A nanobody against a Uma2 family endonuclease

The target was a Uma2 family endonuclease from Bacteroidota, possibly a single domain of the protein. Its binding site spanned helices, strands and loops, with exposed hydrophobic side chains among charged ones. All structures here were computed, and every change in binding reflects a model's prediction for that variant rather than a measurement.

Target sequence: MDILQKSLTYQAFREMEFEEGDNFWYEIINGKLVQKETPNLYHQAVLGEIVFRLGKFVKYNHLGKILYAPLDVVLEKENMYHPDIFFIKKERFFIIDDKEKVVLGAPDLAIEILSKSTAGDDKGEKKDNYEKFGVREYWLVDPIRKSFEIYNLINDRFKLTSYLEEAGTLKSTLLKGFEMDIEEVFSDAEF

Starting nanobody: EVQLVESGGGLVQAGGSLRLSCAASGFKSKHTYMTWYRQAPGKEREWVAAINAGGLEIYADSVKGRFTISRDNSKNTVYLQMNSLKPEDTAVYYCNVEDTANPDDDFGYWGQGTQVTVSS

The two are predicted to dock like this:
Amino acid sequence: MDILQKSLTYQAFREMEFEEGDNFWYEIINGKLVQKETPNLYHQAVLGEIVFRLGKFVKYNHLGKILYAPLDVVLEKENMYHPDIFFIKKERFFIIDDKEKVVLGAPDLAIEILSKSTAGDDKGEKKDNYEKFGVREYWLVDPIRKSFEIYNLINDRFKLTSYLEEAGTLKSTLLKGFEMDIEEVFSDAEF
Amino acid sequence: EVQLVESGGGLVQAGGSLRLSCAASGFKSKHTYMTWYRQAPGKEREWVAAINAGGLEIYADSVKGRFTISRDNSKNTVYLQMNSLKPEDTAVYYCNVEDTANPDDDFGYWGQGTQVTVSS
Repeated sequence: MDILQKSLTYQAFREMEFEEGDNFWYEIINGKLVQKETPNLYHQAVLGEIVFRLGKFVKYNHLGKILYAPLDVVLEKENMYHPDIFFIKKERFFIIDDKEKVVLGAPDLAIEILSKSTAGDDKGEKKDNYEKFGVREYWLVDPIRKSFEIYNLINDRFKLTSYLEEAGTLKSTLLKGFEMDIEEVFSDAEF
Repeated sequence: EVQLVESGGGLVQAGGSLRLSCAASGFKSKHTYMTWYRQAPGKEREWVAAINAGGLEIYADSVKGRFTISRDNSKNTVYLQMNSLKPEDTAVYYCNVEDTANPDDDFGYWGQGTQVTVSS
């Protein structure tokens, strides 16, 4: 118990042996390996409704690319996440490494859809690192409360710029002109 | 005001080395990528290398293994060590920084460039 545990890097993680496909269930948060649980169906339905709306806007306006988990996003050597949804503007496509199947650096927009097992990290250490490494806009989506929290990076700090619960029109500061009715998102995600 | 000053360009024979510097001042943000681009005569500007605040280095395929990007945070300076230079590397090299601390700043900042000429 007295041996200091070495902090895990992404390079070391890539050298670990996993059962086929099991590596998709892990993140590295401040050097600690964290196993993710499978999201429930409503979580994935909400993800799908958001991707549809963002993807349409981003494509028609030629702004860049909407991507979604699972995909390794490395903020720095001891922090690798699988954001539920993220956006990379076309001017920053150089962070995409197709050969290694990894994104090397912070996306411009990151979105986390909360679950019981992930909410602490999404509001804590992961949020702090998204801020630290320059994510410009961060969304926390709570499918239970039916809420959207939007943070924007202002003077090197995330500031809460929008909070909507149950109803309202979401507007993105980063994606100027984007609007989304949150009640419609949650309603359309119902089975 | 943000200023970027590139230096270290010059004339060198094929196979030689140069070290470019980009001194940055006036930034409010610590969350910037510092990026090198180059533009050859008659060609579009192309990306060469980038380094983020956490020290992640990214290289274009054409320069991997030959060029090394680094930063000195105490001097707010980024470097590009260029080894094994080829005539195809002849270009004006530009430093670019995007300030992500201001959500209204869409443009980033560019230096004036430094000429690199590689003779056969």

Residues are numbered sequentially along each chain, not by an antibody scheme. At the outset, the binder's Tyr33, Trp47, Ala50, Leu56 and Ile58 covered a patch around the target's Phe94, Ile95 and Leu104. In CDR1, Ser29 and His31 hydrogen-bonded to target Asp156, and in CDR3, Glu98 formed salt bridges with target Lys89 and Arg136. This design was the first incumbent, the best so far, on which variants were built.

When Leu56→Val + Ala101→Ser was assessed, the binder was predicted to underperform the incumbent. The shorter valine in CDR2 no longer reached target Val74, and Ser101 in CDR3 lost alanine's backbone hydrogen bond to target Asn155. Either loss could have been responsible.

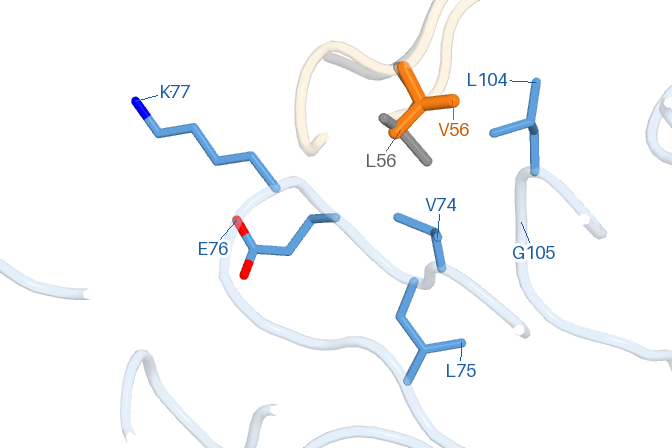
Leu56→Val beside target Val74, Glu76 and Leu104, with the old side chain gray, the new one orange and target residues blue. Throughout, dashed lines are the polar contacts of just the one model drawn; a bond that most other predictions lack is treated as absent in the text.

For Ser29→Thr + His31→Ile + Ala101→Lys, little effect on affinity was expected. Isoleucine gave up histidine's hydrogen bonds to target Asp156 and the Lys132 backbone, Thr29 traded a hydrogen bond for packing, and Lys101 only grazed target Asn155. The binder's Lys30 picked up a bond to the Lys132 backbone, perhaps compensating. The incumbent stayed.

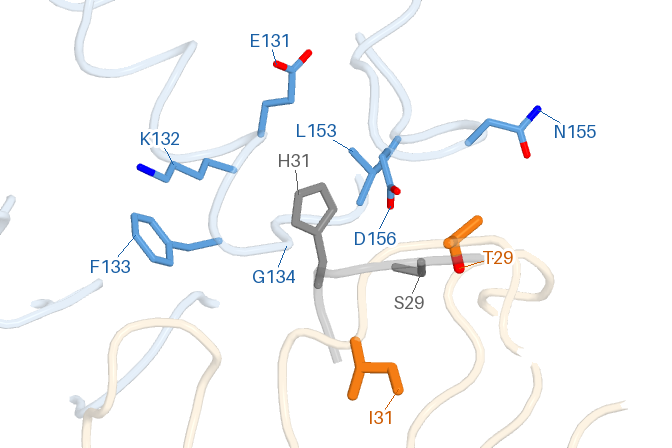
His31→Ile and Ser29→Thr near target Lys132, Asn155 and Asp156.

When it came to Ala53→Asn, predicted binding improved. Alanine at this CDR2 position had made no lasting contact, whereas asparagine hydrogen-bonded to the backbone of target Lys132 and lay against Phe133. Its amide apparently supplied the reach and polarity that a methyl group lacked. This variant became the incumbent.

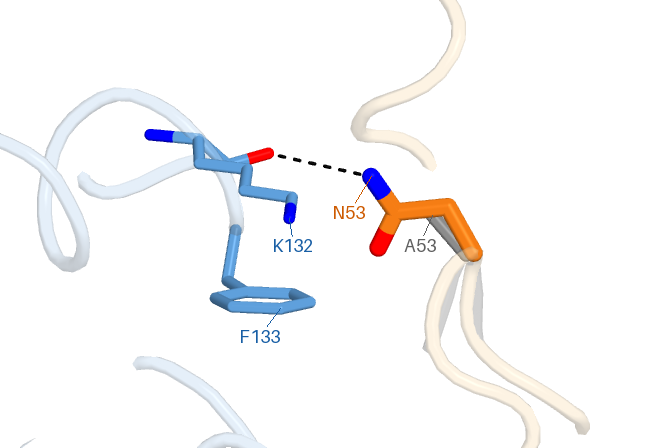
Ala53→Asn beside target Lys132 and Phe133.

The Leu56→Phe + Ile58→Phe variant was judged beneficial to modelled binding. Phe56 added target Glu76 to leucine's contacts with Val74 and Leu104, while Phe58 kept isoleucine's partners, Phe94, Ile95 and Leu104. Broad rings probably covered this largely hydrophobic surface more fully, although some polar contacts shifted or disappeared. Both mutations were carried forward.

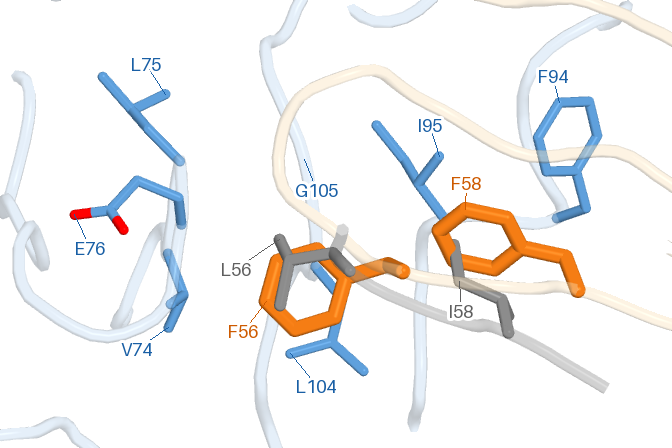
Leu56→Phe and Ile58→Phe against target Val74, Glu76, Phe94, Ile95 and Leu104.

According to the prediction, Pro103→Ala left the binder about as good at holding the target. Alanine preserved proline's packing on target Ile154 and Thr173 and added Asn152, and the binder's Asp104 gained a salt bridge to target Lys176. The additions brought no clear advantage, and the incumbent kept its proline.

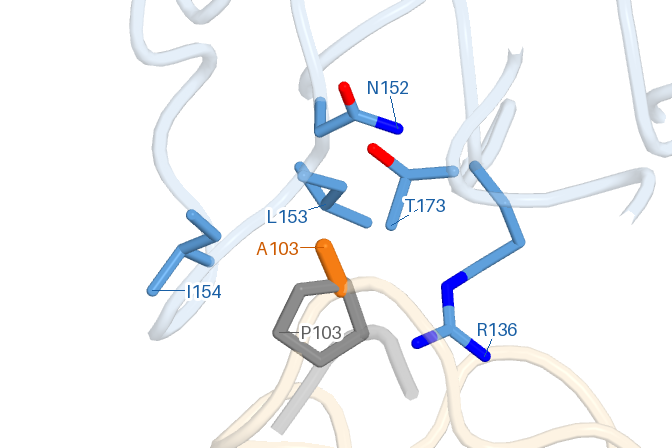
Pro103→Ala near target Asn152, Ile154 and Thr173.

With Lys30→Arg + Thr32→Leu + Pro103→Ala, the binder was computed to outperform the incumbent. Lysine had engaged only target Asp156. Arginine, whose guanidinium group can serve several acceptors at once, formed a salt bridge with it and hydrogen-bonded to the backbones of Glu131 and Lys132. Leu32 extended threonine's packing from target Gly134 to Arg136. Since Pro103→Ala alone had been neutral, the CDR1 pair was the likelier cause. All three were retained.

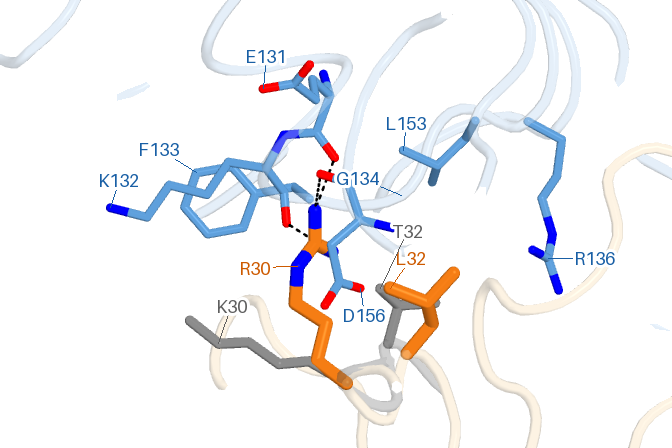
Lys30→Arg and Thr32→Leu among target Glu131, Lys132, Gly134, Arg136 and Asp156.

The expected effect of Ser29→Asn + Leu32→Ala + Asn53→Gly on affinity was strongly detrimental. Ala32 fell short of target Gly134 and Arg136, Gly53 lost the bond to the Lys132 backbone, and Asn29 found no stable partner. The binder's Arg30 also let go of target Glu131 and Lys132, suggesting that its hold depended on its surroundings.

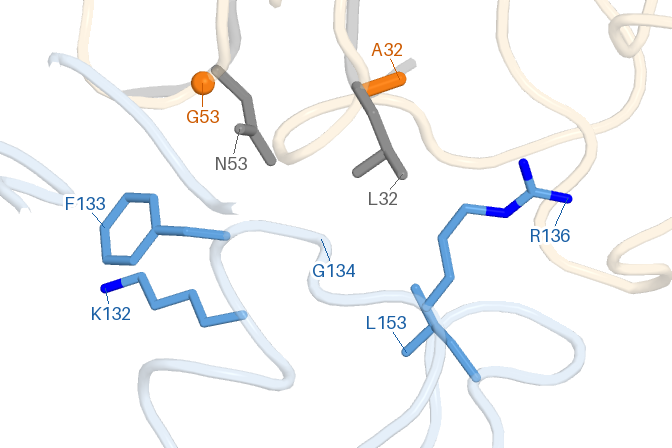
Leu32→Ala and Asn53→Gly near target Lys132, Phe133, Gly134 and Arg136.

As for Phe56→Tyr + Thr100→His + Asn102→Trp, modelled binding became much worse. Tyr56 kept phenylalanine's partners, and Trp102 forfeited only glancing contacts. Thr100, however, had packed on target Leu153 and hydrogen-bonded to Asn155 and Asp156, and the bulkier histidine exchanged all this for packing on Arg136. That seemed the likeliest cause, alongside Arg30's release of target Glu131 and Lys132.

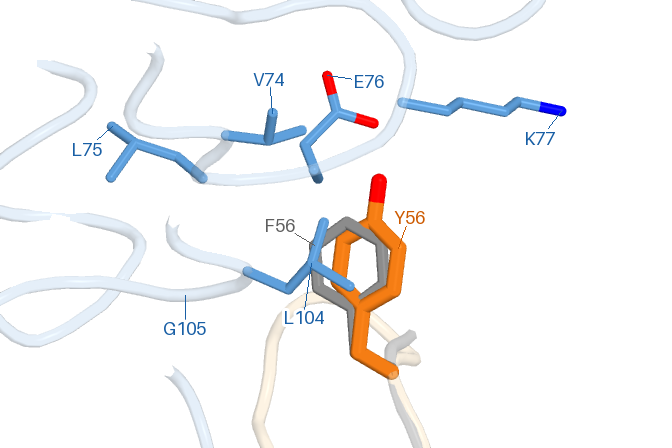
Phe56→Tyr beside target Val74, Glu76 and Leu104.

The computed verdict on Ser29→Lys + Arg30→Gln + Asp104→Tyr was unfavorable. Neutral glutamine kept only a bond from its backbone to target Asp156, losing arginine's salt bridge and its reach to Glu131 and Lys132. New packing by Lys29 on target Asn155 and Asp156, and by Tyr104 on target Thr173, apparently could not make up the difference.

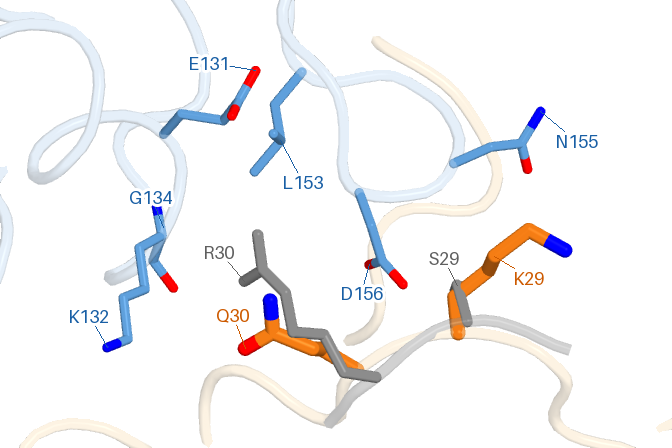
Arg30→Gln and Ser29→Lys near target Glu131, Lys132, Asn155 and Asp156.

By the prediction, Ser29→Val + Thr100→Ser + Asn102→Gly made the binder far worse at holding the target. Positions 29 and 102 had little contact to lose, but Ser100 kept none of threonine's hold on target Leu153, Asn155 and Asp156. A hydroxyl alone may not suffice without threonine's branching, though glycine could also have loosened the loop. Arg30 again slipped from target Glu131 and Lys132.

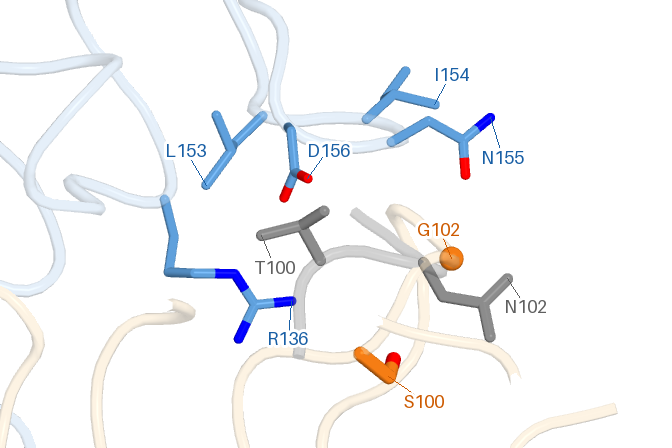
Thr100→Ser and Asn102→Gly near target Arg136, Leu153, Asn155 and Asp156.

On assessment of Leu32→Pro + Phe56→Leu + Asp106→Asn, the binder was predicted to fall far below the incumbent. Leu56 touched the same residues as phenylalanine, but Pro32 lost target Gly134 and Arg136, and Asn106 lost a backbone hydrogen bond to target Lys89. Proline may have distorted CDR1, where Arg30 was parted from target Glu131 and Lys132.

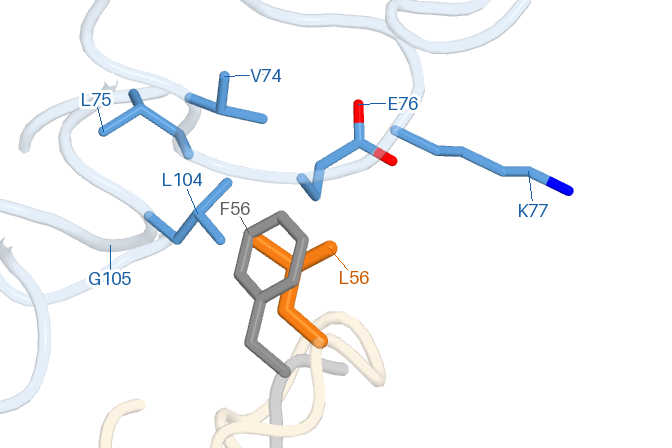
Phe56→Leu beside target Val74, Glu76 and Leu104.

For Leu32→Glu + Tyr33→Gln + Thr100→Met, the computed effect on affinity was severely detrimental. Glu32 brought a negative charge near target Asp156, whose salt bridge with the binder's Arg30 disappeared. Gln33 hydrogen-bonded to target Arg92 but abandoned tyrosine's packing on Phe94 and Ile95. Met100 still touched target Leu153 but made none of threonine's hydrogen bonds. Each mutation could have contributed.

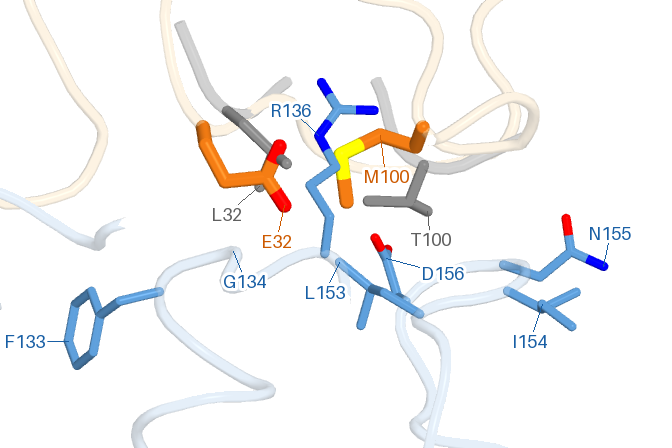
Thr100→Met and Leu32→Glu near target Gly134, Leu153, Asn155 and Asp156.

In the case of Arg30→Val + Phe56→Met + Asp99→Asn, predicted binding dropped sharply. Short, nonpolar valine merely brushed target Asp156, Met56 lost target Val74, and Asn99 kept aspartate's backbone bond to target Arg136. The binder's His31 took up contacts with target Lys132 and Asp156 while Leu32 lost its packing, suggesting that CDR1 had rearranged without arginine.

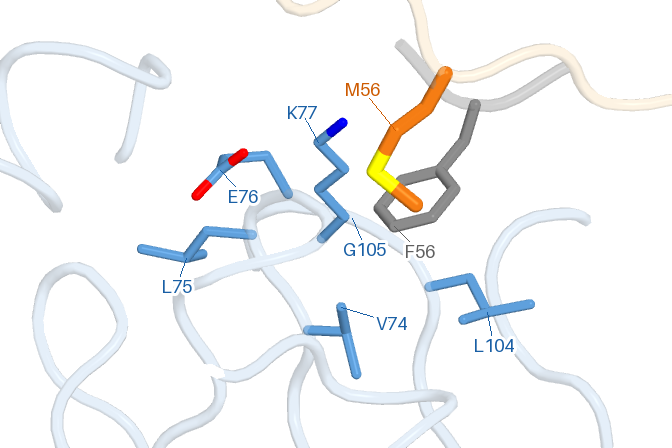
Phe56→Met beside target Val74, Glu76 and Leu104.

The Phe107→Leu variant was judged detrimental to predicted binding. Neither side chain had a persistent contact with the target, so the interface did not explain the result. The ring may have supported the shape of CDR3.

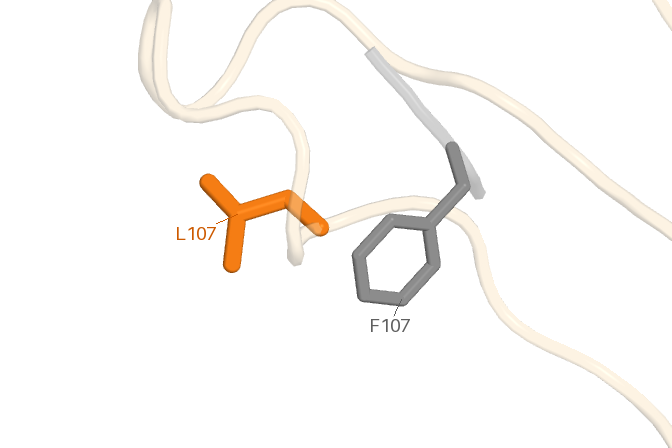
Phe107→Leu, with the old binder laid onto the new pose and no target residue close enough to draw.

According to the model, Arg30→Asp + Asn52→Ala + Glu98→Trp left the binder much less able to hold the target. Asp30 set a like charge beside target Asp156, and Trp98 replaced salt bridges to target Lys89, Arg92 and Arg136 with packing on Lys89 and Arg92. Ala52 lost only faint contacts. Charge complementarity thus appeared to suffer in two places.

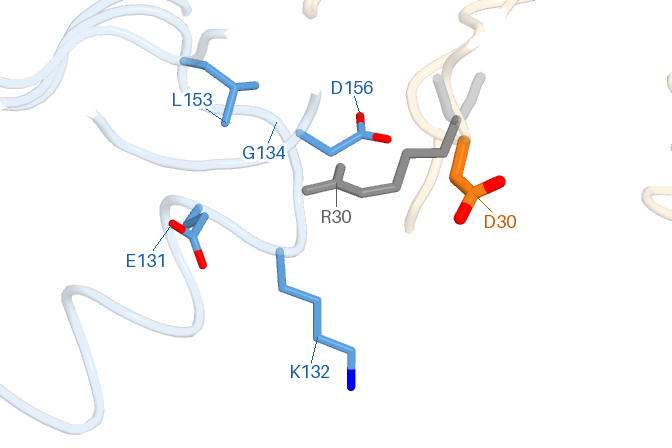
Arg30→Asp near target Glu131, Lys132 and Asp156.

Assessed with Lys28→Thr + Ala101→Lys + Asp105→Leu, the binder was predicted to outperform the incumbent. Position 28 remained out of contact, and position 101 still only skimmed target Ile154 and Asn155. The binder's Asp105 had scarcely touched target Arg136, whereas leucine settled against Phe87, Lys89 and Leu174 and bonded to Lys89 through its backbone. Covering this nonpolar surface was the most plausible gain, although no variant isolated it. All three mutations were kept.

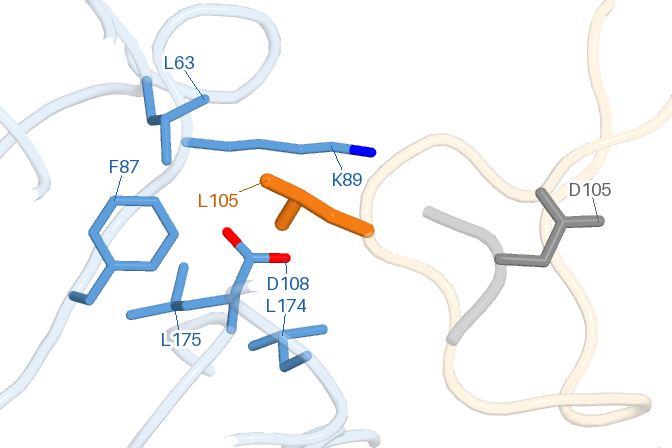
Asp105→Leu beside target Phe87, Lys89 and Leu174, with the old binder laid onto the new pose.

This variant was the best overall, with a confidently modelled interface and predicted binding far better than at the start. It carried Lys28→Thr + Lys30→Arg + Thr32→Leu + Ala53→Asn + Leu56→Phe + Ile58→Phe + Ala101→Lys + Pro103→Ala + Asp105→Leu.

Final nanobody: EVQLVESGGGLVQAGGSLRLSCAASGFTSRHLYMTWYRQAPGKEREWVAAINNGGFEFYADSVKGRFTISRDNSKNTVYLQMNSLKPEDTAVYYCNVEDTKNADLDFGYWGQGTQVTVSS

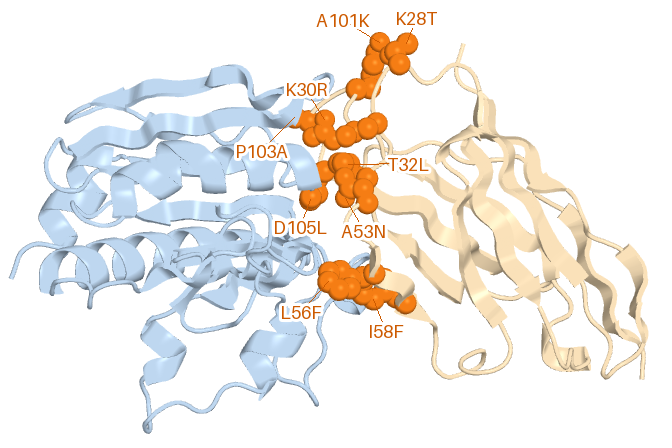
The final complex, with the target pale blue, the binder pale orange and side chains that differ from the start as orange spheres.

The predictions favored a binder with aromatic side chains at 33, 47, 56 and 58 over the target's Val74, Phe94, Ile95 and Leu104, and a leucine at 105 against the target's Phe87 and Leu174. They also favored precise polar partners: Arg30 for target Asp156 and the Glu131 and Lys132 backbones, Asn53 for the Lys132 backbone, Thr100 for Asn155 and Asp156, and Glu98 for the basic Lys89, Arg92 and Arg136. Leu32 suited the surface at target Gly134, and binder position 103 accepted proline or alanine.

The predictions disfavored variants that placed acids near target Asp156, trimmed the binder's side chains at 32, 53 or 56, or replaced its Arg30, Tyr33, Glu98 or Thr100, though most of that evidence came from combined mutations. They also favored leaving the binder's Phe107 in place, despite its lack of steady contact with the target.